A binder has to cover oily side chains, find partners for the polar groups it buries and keep like charges apart, all with a single shape. Here the surface posing that problem belongs to a sulfotransferase from the fabid group of plants, possibly just one domain of it, and the binder is a miniprotein of 66 residues. All structures and outcomes are computed rather than measured, with each sequence change judged by how a structure prediction model rates the interface.

Target sequence: MILFLSLNTLSMMVYICRNPFDTFVSSWMFVNKIKPPSMPTLSLEEAFEMYCNGSVGFGPVWNHMLGYWNESKERPKNVLFLKYEDLKEDVVFHLKKLAKFLECPFTLEEESEGVIENIIKLCSFEKMKELEVNKIGRFGRNFENKFLFRKGEIGDWTNYLASSMVEKLSKIFEEKLGGSGLNFRVK

Starting binder: MSEEEKSVEEFLKKIEEEADKEPISFPIAAVEMYGIKVKKIDEEKGTLTVRVKFKDGTKKTYILNV

Predicted complex (target, then binder):
């Protein structure tokens, strides 16, 4: 997910990505669930080949991912790169990082009083009430929907991918992202 | 409109509806599994432009809100 924010004349972008193993499995399960009857059901193997080869368009998902990773290093005040797995592991830490990126860092008093934890709780209770409120804007709604309240397990791919698929995807991952500094927790 | 075209448009509409709830890597992966090319990602508009090549050789471009 990409969050584009305009503050005065400044553009800020928050890019959030998920590890490629879980992304594949989630996407494959979704497309088989929603496809029209006239479209073929993709076997796991067929879908995996298309995913690995990046047969169309902007190329493979990892090329897009790497582009924003590099932008976050080149323009750290304008692009923030977040890993879904890191958010799931420590939401508080990453909310602090986001607040700092938006030039609105939490104070030590706010942190000591549990303000960040209360914000997380409030967003949970207010999500259904405020999703349709225009005053929250695209940033607040999309961030809550996609990061604070989404409940996906890390490592679900282990229930689906054969060892040969894991080896292939790991090799592509090393070839495409090796040396970039971009790594993912996959388990 | 052909049955293939109708099916693809229905598929893309359902992806568009789910994409608001998912990381951008999700709709990209979903269309790529079916050989649909991603031509452009417009971050400011929140759109994904895709190009479909049908069996009869015709090509169509679609814009998804993501």
């Amino acid at each position: 997910m990409i969050l584009f924010l305009s503050l005065n004349t400044l553009s800020m972008m928050v890019y959030i990505c998920r590890n490629p193993f879980d992304t594949f499995v989630s996407s494959w399960m979704f497309v088989n669930k929603i496809k029209p009857p006239s479209m073929p059901t993709l076997s796991l193997e067929e879908a995996f080949e298309m995913y690995c080869n990046g047969s169309v368009g902007f190329g493979p998902v990892w090329n897009h991912m790497l582009g924003y990773w590099n932008e976050s290093k080149e323009r750290p005040k304008n692009v923030l790169f977040l890993k879904y797995e890191d958010l799931k592991e420590d939401v508080v830490f990453h909310l602090k990082k986001l607040a700092k990126f938006l030039e609105c860092p939490f104070t030590l008093e706010e942190e000591s009083e549990g303000v960040i934890e209360n914000i997380i709780k409030l967003c949970s209770f207010e999500k259904m009430k405020e999703l349709e409120v225009n005053k929250i804007g695209r940033f607040g709604r999309n961030f809550e929907n996609k990061f604070l309240f989404r409940k996906g397990e890390i490592g679900d791919w282990t229930n689906y991918l054969a060892s040969s698929m894991v080896e292939k995807l790991s090799k592509i991952f090393e070839e495409k992202l090796g040396g970039s500094g971009l790594n993912f927790r996959v388990k | 409109m052909s049955e293939e075209e109708k099916s693809v448009e229905e598929f893309l509409k359902k992806i568009e509806e789910e994409a608001d709830k998912e990381p951008i890597s999700f709709p990209i992966a979903a269309v790529e599994m079916y050989g649909i090319k991603v031509k452009k990602i417009d971050e400011e508009k929140g759109t994904l432009t895709v190009r479909v090549k049908f069996k009869d050789g015709t090509k169509k471009t679609y814009i998804l809100n993501v």

Each trial makes replacements in the parent, the best design so far, and is compared with it. Replacements are discarded unless the variant becomes the new parent. Target residues are labelled as such, and all others are the binder's.

## Trial 1

Q: K14, in the first helix, rests on target I34 and hydrogen-bonds to its backbone. I24, in the second helix, touches target I2. What does K14E + I24M do?

A: Computed binding goes down sharply, and the model cannot place the binder reliably. Glutamate cannot donate the hydrogen bond that lysine did, which is a plausible cause, though I24M may contribute.

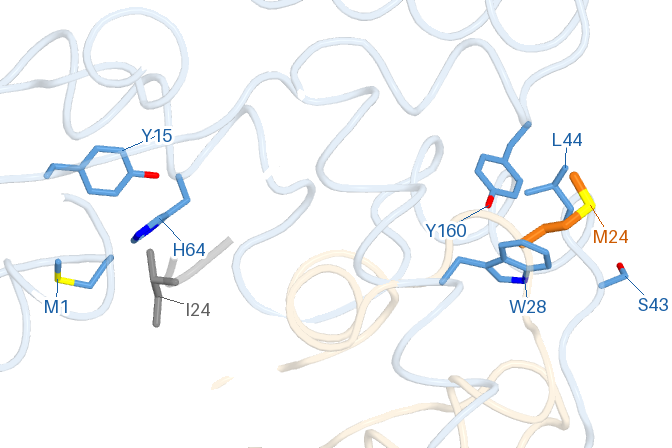
I24M on the parent's pose, with target M1, Y15 and W28 among the residues drawn; close-ups show the old side chain in gray, the new one in orange and the target in blue. These views use one predicted model apiece and draw its polar contacts as dashes; the discussion ignores those that don't recur across predictions.

## Trial 2

Q: In the first helix, F11 lies against target V31, I34, P36 and M39, and E18 against target F30. How does F11H + E18D fare?

A: It comes out far behind in the prediction, with no dependable pose. Histidine is more polar than phenylalanine and probably suits this oily patch poorly, while the shorter aspartate may fall short of target F30.

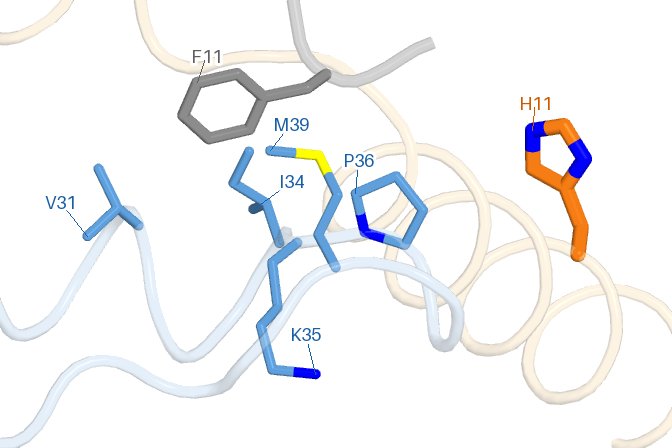
F11H on the parent's pose, with target V31, I34, P36 and M39.

## Trial 3

Q: Loop residue E22 forms a salt bridge with target R150, and its backbone hydrogen-bonds to target K146. F26, in the second helix, meets target S27 and F30. What follows from E22R + F26G?

A: The pair is expected to hurt badly, and the binder's placement becomes uncertain. Arginine brings positive charge toward target R150, while glycine removes a hydrophobic side chain and tends to loosen helices. Either could be responsible.

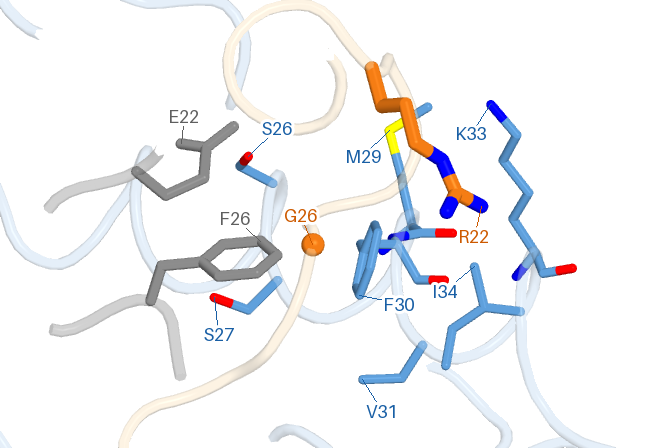
E22R + F26G on the parent's pose, with target S26, S27, F30 and V31.

## Trial 4

Q: F26 sits against target S27 and F30, and loop residue E44 touches target F4. Does F26M + E44Y help or hurt?

A: Computed binding falls a long way, leaving no trustworthy arrangement to inspect. Methionine keeps position 26 hydrophobic, whereas tyrosine trades a charge for a bulky ring. This trial alone cannot say which matters.

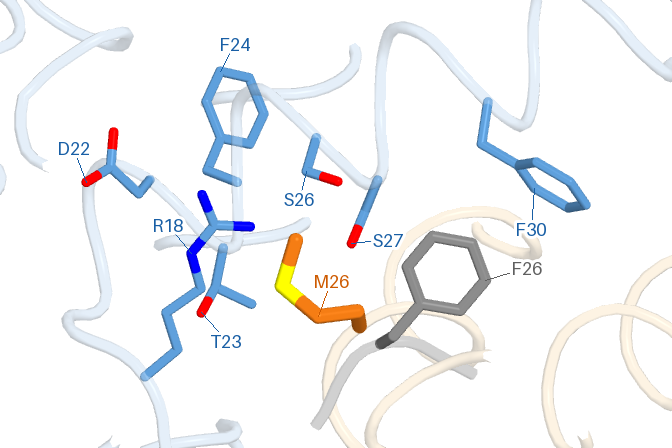
F26M on the parent's pose, with target F24, S26, S27 and F30.

## Trial 5

Q: E22 pairs with target R150, and E32, in the second helix, leans on target V56. What is the effect of E22D + E32M?

A: The prediction puts it far behind and settles on no clear binding mode. Aspartate keeps the charge with less reach, and methionine gives up a polar tip. The contacts do not reveal the cause.

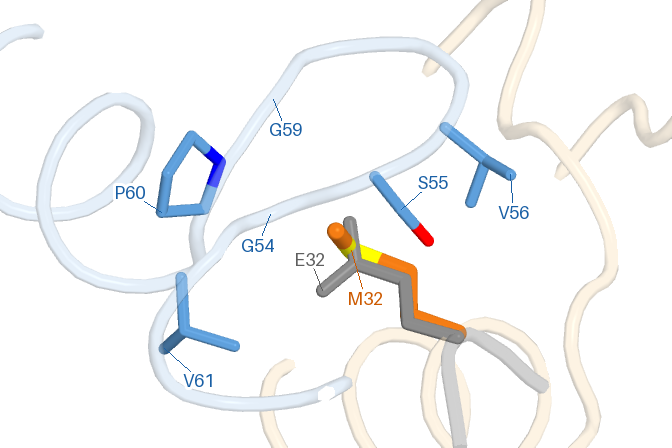
E32M on the parent's pose, with target S55, V56 and G59.

## Trial 6

Q: In the second helix, F26 contacts target S27 and F30, while M33 lies among target F24, S27, W28 and A47. How does F26M + M33Y compare?

A: Computed binding goes up greatly, and this variant becomes the parent. Y33 hydrogen-bonds to target S27 and also touches target V31, L42, A47, M50 and V56. M26 keeps the old contacts and adds target S26. The pose shifts, bringing I15 and E18 against target I34, while K14 and D20 lose their hydrogen bonds to the target.

Tyrosine offers a ring for the hydrophobic pocket and a hydroxyl for the serine, so it is a likely contributor, although it is not tested alone. F26M can evidently work, which points to E44Y in trial 4, unless M26 depends on Y33.

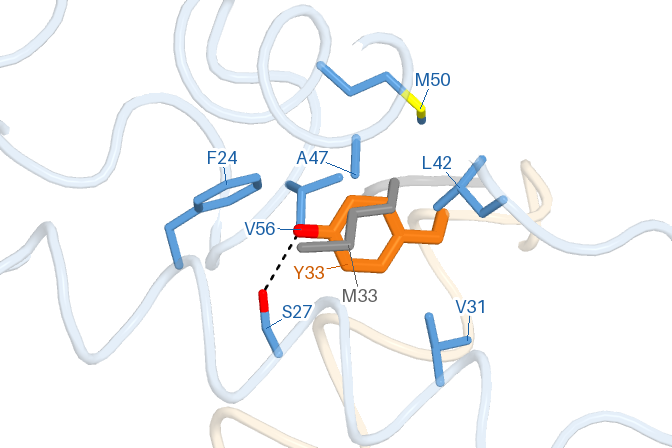
M33Y with target S27, V31, L42, A47, M50 and V56.

## Trial 7

Q: Loop residue P23 touches target M1 and F147, and Y33 occupies the pocket beside target S27. What happens with P23Q + Y33K?

A: The variant lands far behind in the prediction. In a shifted pose, Q23 hydrogen-bonds to target S26 and S27, and K33 leaves the pocket for a salt bridge with target E46. The first helix loses contacts with target V31, P36 and S38. The new polar links apparently cannot repay what is lost.

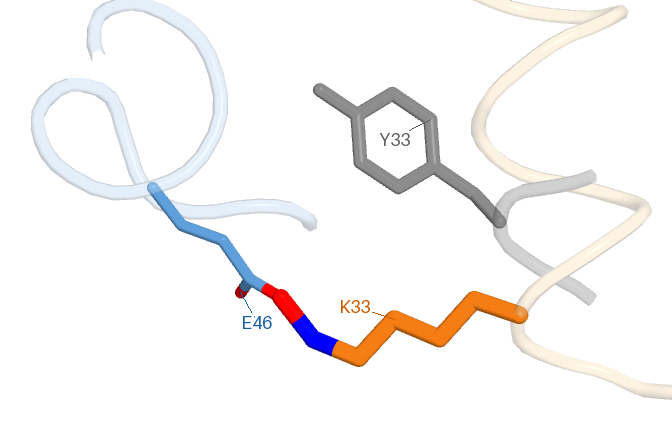
Y33K with target E46, the old binder overlaid on the new pose.

## Trial 8

Q: Y34, in the second helix, contacts target V31, K35, M39 and P40 and hydrogen-bonds to the backbone of that proline. Loop residue E43 touches target I2 and F4. What about Y34L + E43D?

A: This is expected to hurt severely, and no convincing pose emerges. Leucine lacks both tyrosine's reach and its hydroxyl, a likely cost, but the shortening at position 43 cannot be cleared.

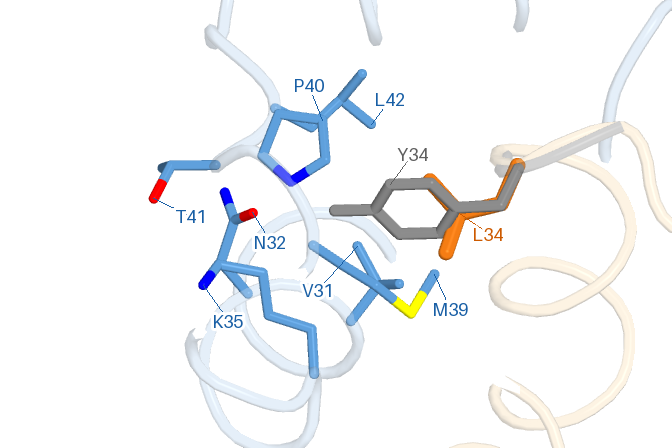
Y34L on the parent's pose, with target V31, K35, M39 and P40.

## Trial 9

Q: E22 touches target F30, bonds through its backbone to target K146 and pairs with target R150. E43 lies on target I2 and F4. Where does E22Q + E43Y land?

A: Computed binding is about unchanged, so the parent stays. Q22 loses the salt bridge but keeps the other contacts, and Y43 meets the same residues as the glutamate did. The salt bridge therefore looks dispensable, unless the tyrosine offsets its loss.

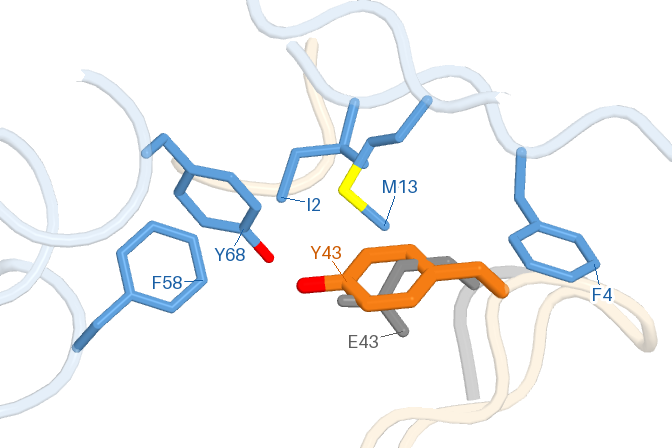
E43Y with target I2, F4 and F58.

## Trial 10

Q: K14 rests on target I34, and P27, in the second helix, only grazes target F30. What does K14R + P27L bring?

A: It comes out clearly ahead in the prediction and becomes the parent. R14 hydrogen-bonds to the backbone of target I34 and K35 and lies against target P36, while L27 makes firmer contact with target F30. Arginine's broad tip can serve neighbouring carbonyls, and leucine offers the aromatic ring more hydrophobic surface. Both may contribute.

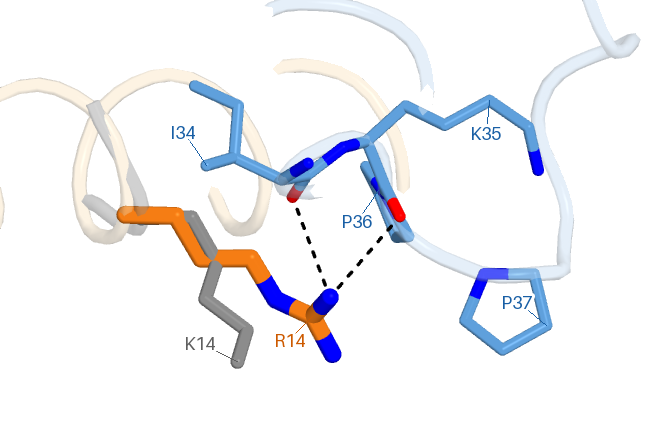
K14R with target I34, K35 and P36.

## Trial 11

Q: D20, in the first helix, just brushes target N145 and K146. Y33 fills its pocket and hydrogen-bonds to target S27. How does D20F + Y33H do?

A: Computed binding drops steeply. F20 settles against target N145, but H33 touches only target V31 and L42 and has no bond to the serine. Neighbouring E32 and Y34 each lose a contact too. Histidine is probably too short and polar to stand in for tyrosine, though D20F may add to the loss.

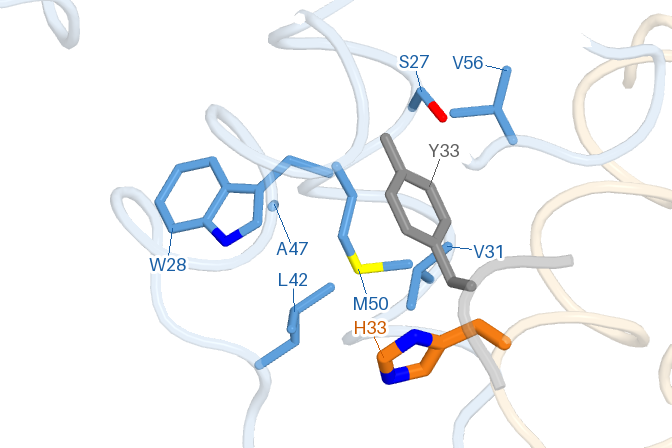
Y33H with target S27, V31, L42 and M50.

## Trial 12

Q: P23 touches target M1, and I28, in the second helix, touches target F58. What is the result of P23Q + I28M?

A: The prediction places it far behind. Q23 hydrogen-bonds to target S26, while M28 only skims target G57. The pose shifts, R14 approaches the like-charged target K33, and the first helix loses contacts with target V31, P36 and S38. Trial 7 shares both P23Q and those losses, suggesting that proline's rigidity helps position the helices.

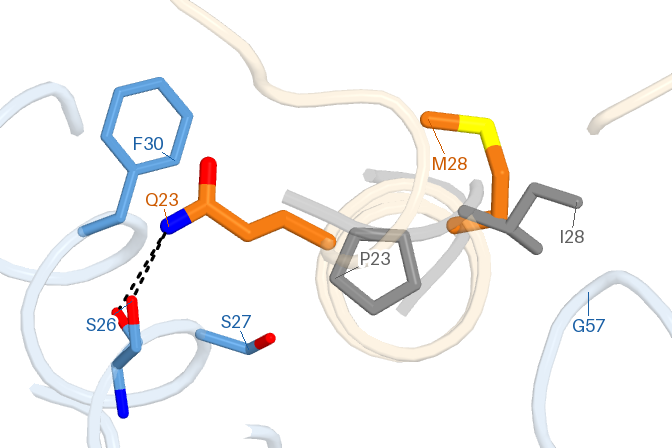
P23Q + I28M with target S26, S27, F30 and G57, the old binder overlaid on the new pose.

## Trial 13

Q: F11 nestles among target V31, I34, K35, P36 and M39, and R14 hydrogen-bonds to the backbone of target I34 and K35. How does F11W + R14E turn out?

A: Computed binding goes far down, and the model is unsure where the binder sits. As in trial 1, glutamate at position 14 has no hydrogen to offer backbone carbonyls. Tryptophan may also be too large for phenylalanine's place.

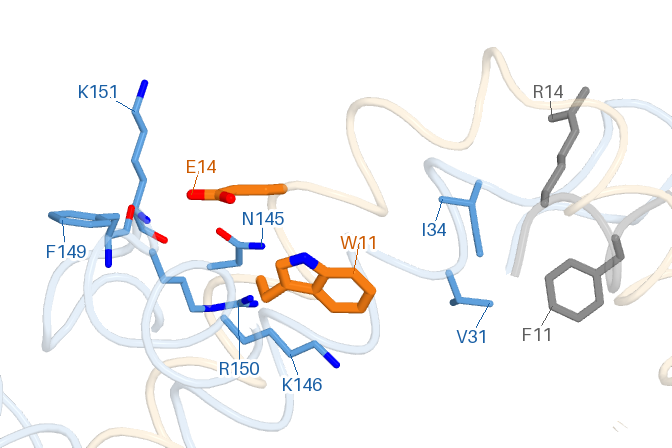
F11W + R14E on the parent's pose, with target V31, I34, K146 and R150.

## Trial 14

Q: F11 covers the patch around target V31 and P36, and E18 lies along target F30 and I34. What does F11Q + E18K change?

A: It is expected to do much harm, and the predicted complex is unreliable. Glutamine puts a polar amide on a largely oily surface, which is probably costly. The charge reversal at position 18 may matter as well.

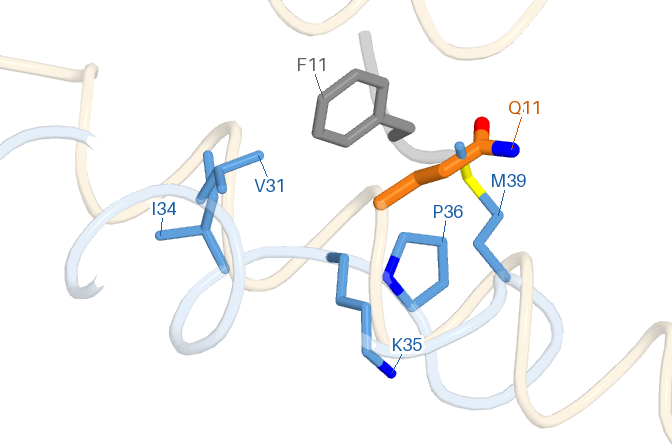
F11Q on the parent's pose, with target V31, I34, P36 and M39.

## Trial 15

Q: In the second helix, S25 has only glancing contact with target M1 and F58. E32 touches target V56 and hydrogen-bonds to the backbone of target G57 and F58. Is S25K + E32Q a gain or a loss?

A: It is a large loss in computed binding. K25 reaches target F4, F58 and H64, hydrogen-bonding to the histidine, while P23 loses target M1. Q32 keeps the bond to target G57 but not to target F58. A carboxylate may suit these backbone NH groups better than an amide does, or lysine may crowd the site.

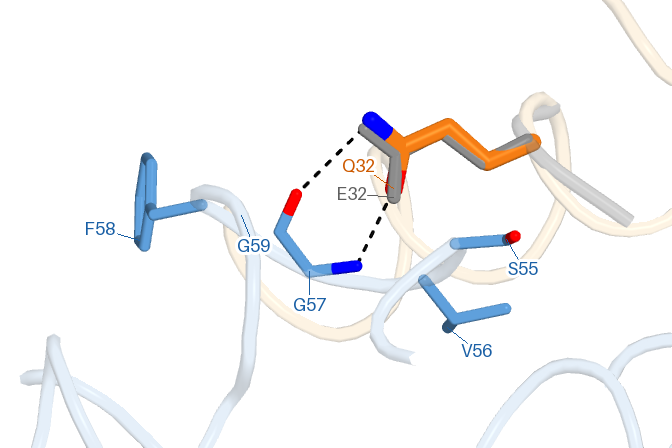
E32Q with target V56, G57 and F58.

## Trial 16

Q: Y33 sits in its pocket, bonded to target S27, while E44 lightly touches target S6, K135 and R138. How does Y33R + E44Q fare?

A: The variant trails by a wide margin in the prediction. The pose shifts, R33 keeps only target V31, and Q44 has no lasting partner. Since E44 contributed little contact, the likelier cause is a charged side chain that cannot fill a hydrophobic pocket, as with lysine in trial 7.

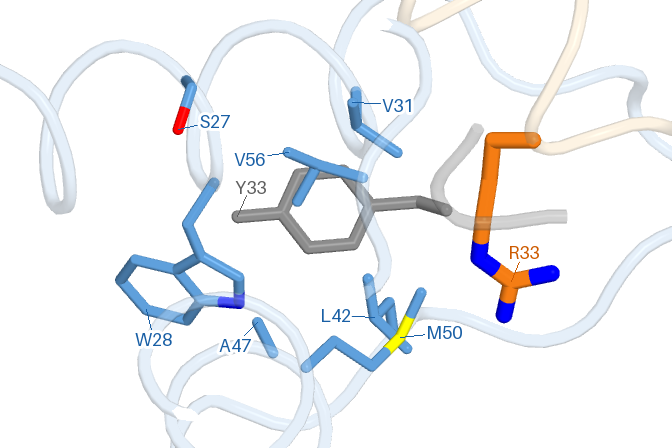
Y33R with target S27, V31, L42 and M50.

## Trial 17

Q: E22 pairs with target R150, and E32 hydrogen-bonds to the backbone of target G57 and F58. What comes of E22K + E32D?

A: Computed binding goes down heavily. K22 keeps the contacts with target F30 and K146 but loses the salt bridge, and D32 loses the bond to target F58. Trial 9 tolerates losing that bridge, so the likelier causes are positive charge near target R150, aspartate's shorter reach, or both.

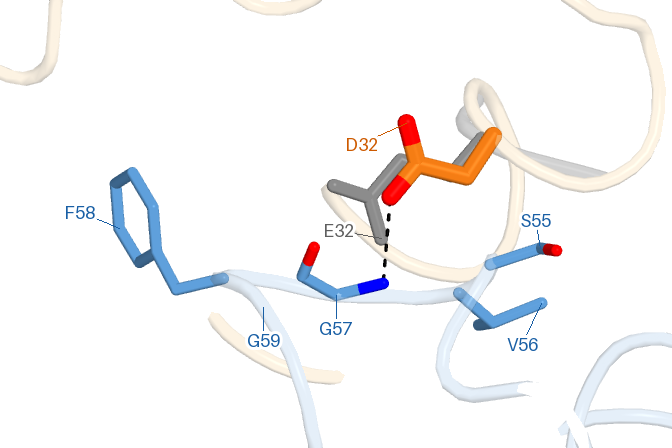
E32D with target V56, G57 and F58.

## Trial 18

Q: F11 lies on the patch around target V31 and P36, and E32 engages the target loop from V56 to F58. What does F11R + E32R do?

A: It comes out far behind in the prediction, without a credible pose. R11 puts a charge on a largely oily patch, and R32 presents hydrogen-bond donors to backbone groups that probably need an acceptor. Either could explain the result.

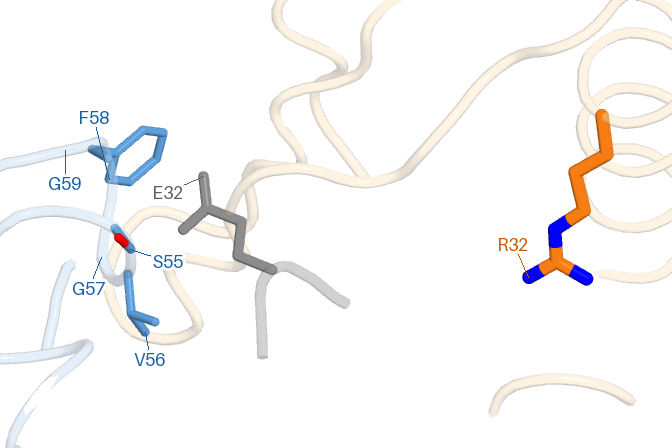
E32R on the parent's pose, with target V56, G57 and F58.

## What this target wants

The best design is the parent from trial 10, carrying K14R + F26M + P27L + M33Y. Its interface is modelled with confidence, and its computed binding is far above that of the starting binder.

Final binder: MSEEEKSVEEFLKRIEEEADKEPISMLIAAVEYYGIKVKKIDEEKGTLTVRVKFKDGTKKTYILNV

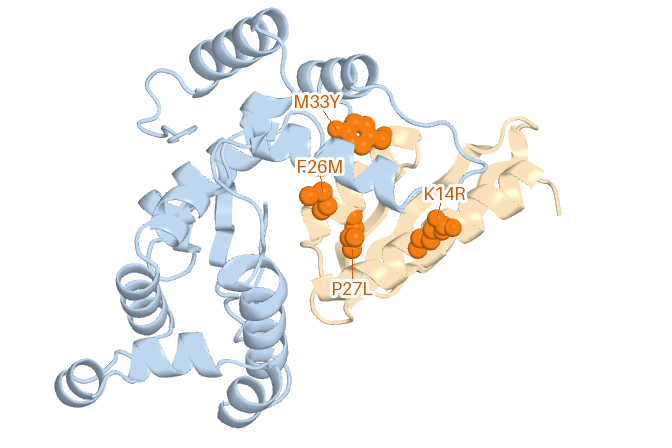
The final complex, with the target in pale blue, the binder in pale orange and the side chains that differ from the start as orange spheres.

Every trial changes two positions, so lessons about single residues remain inferences. In the second helix, the predictions favor tyrosine at 33, filling the pocket of target V31, L42, A47, M50 and V56 while bonding to target S27. They also favor tyrosine at 34, reaching the backbone of target P40, and glutamate at 32, reaching that of target G57 and F58. Hydrophobic side chains at 26 and 27, here methionine and leucine, suit target F30.

In the first helix, they favor phenylalanine at 11 for the oily patch around target I34 and P36, and a long hydrogen-bond donor such as arginine at 14 for the adjacent backbone. Between the helices, proline at 23 seems worth keeping. Position 22 appears to accept glutamate or glutamine, and position 43 glutamate or tyrosine.

The predictions argue against polar, charged or oversized replacements at 11, lysine, arginine or histidine at 33, negative charge at 14, positive charge at 22, and changing the length or charge of E32. New polar contacts are not expected to help when they come at the cost of this central hydrophobic packing.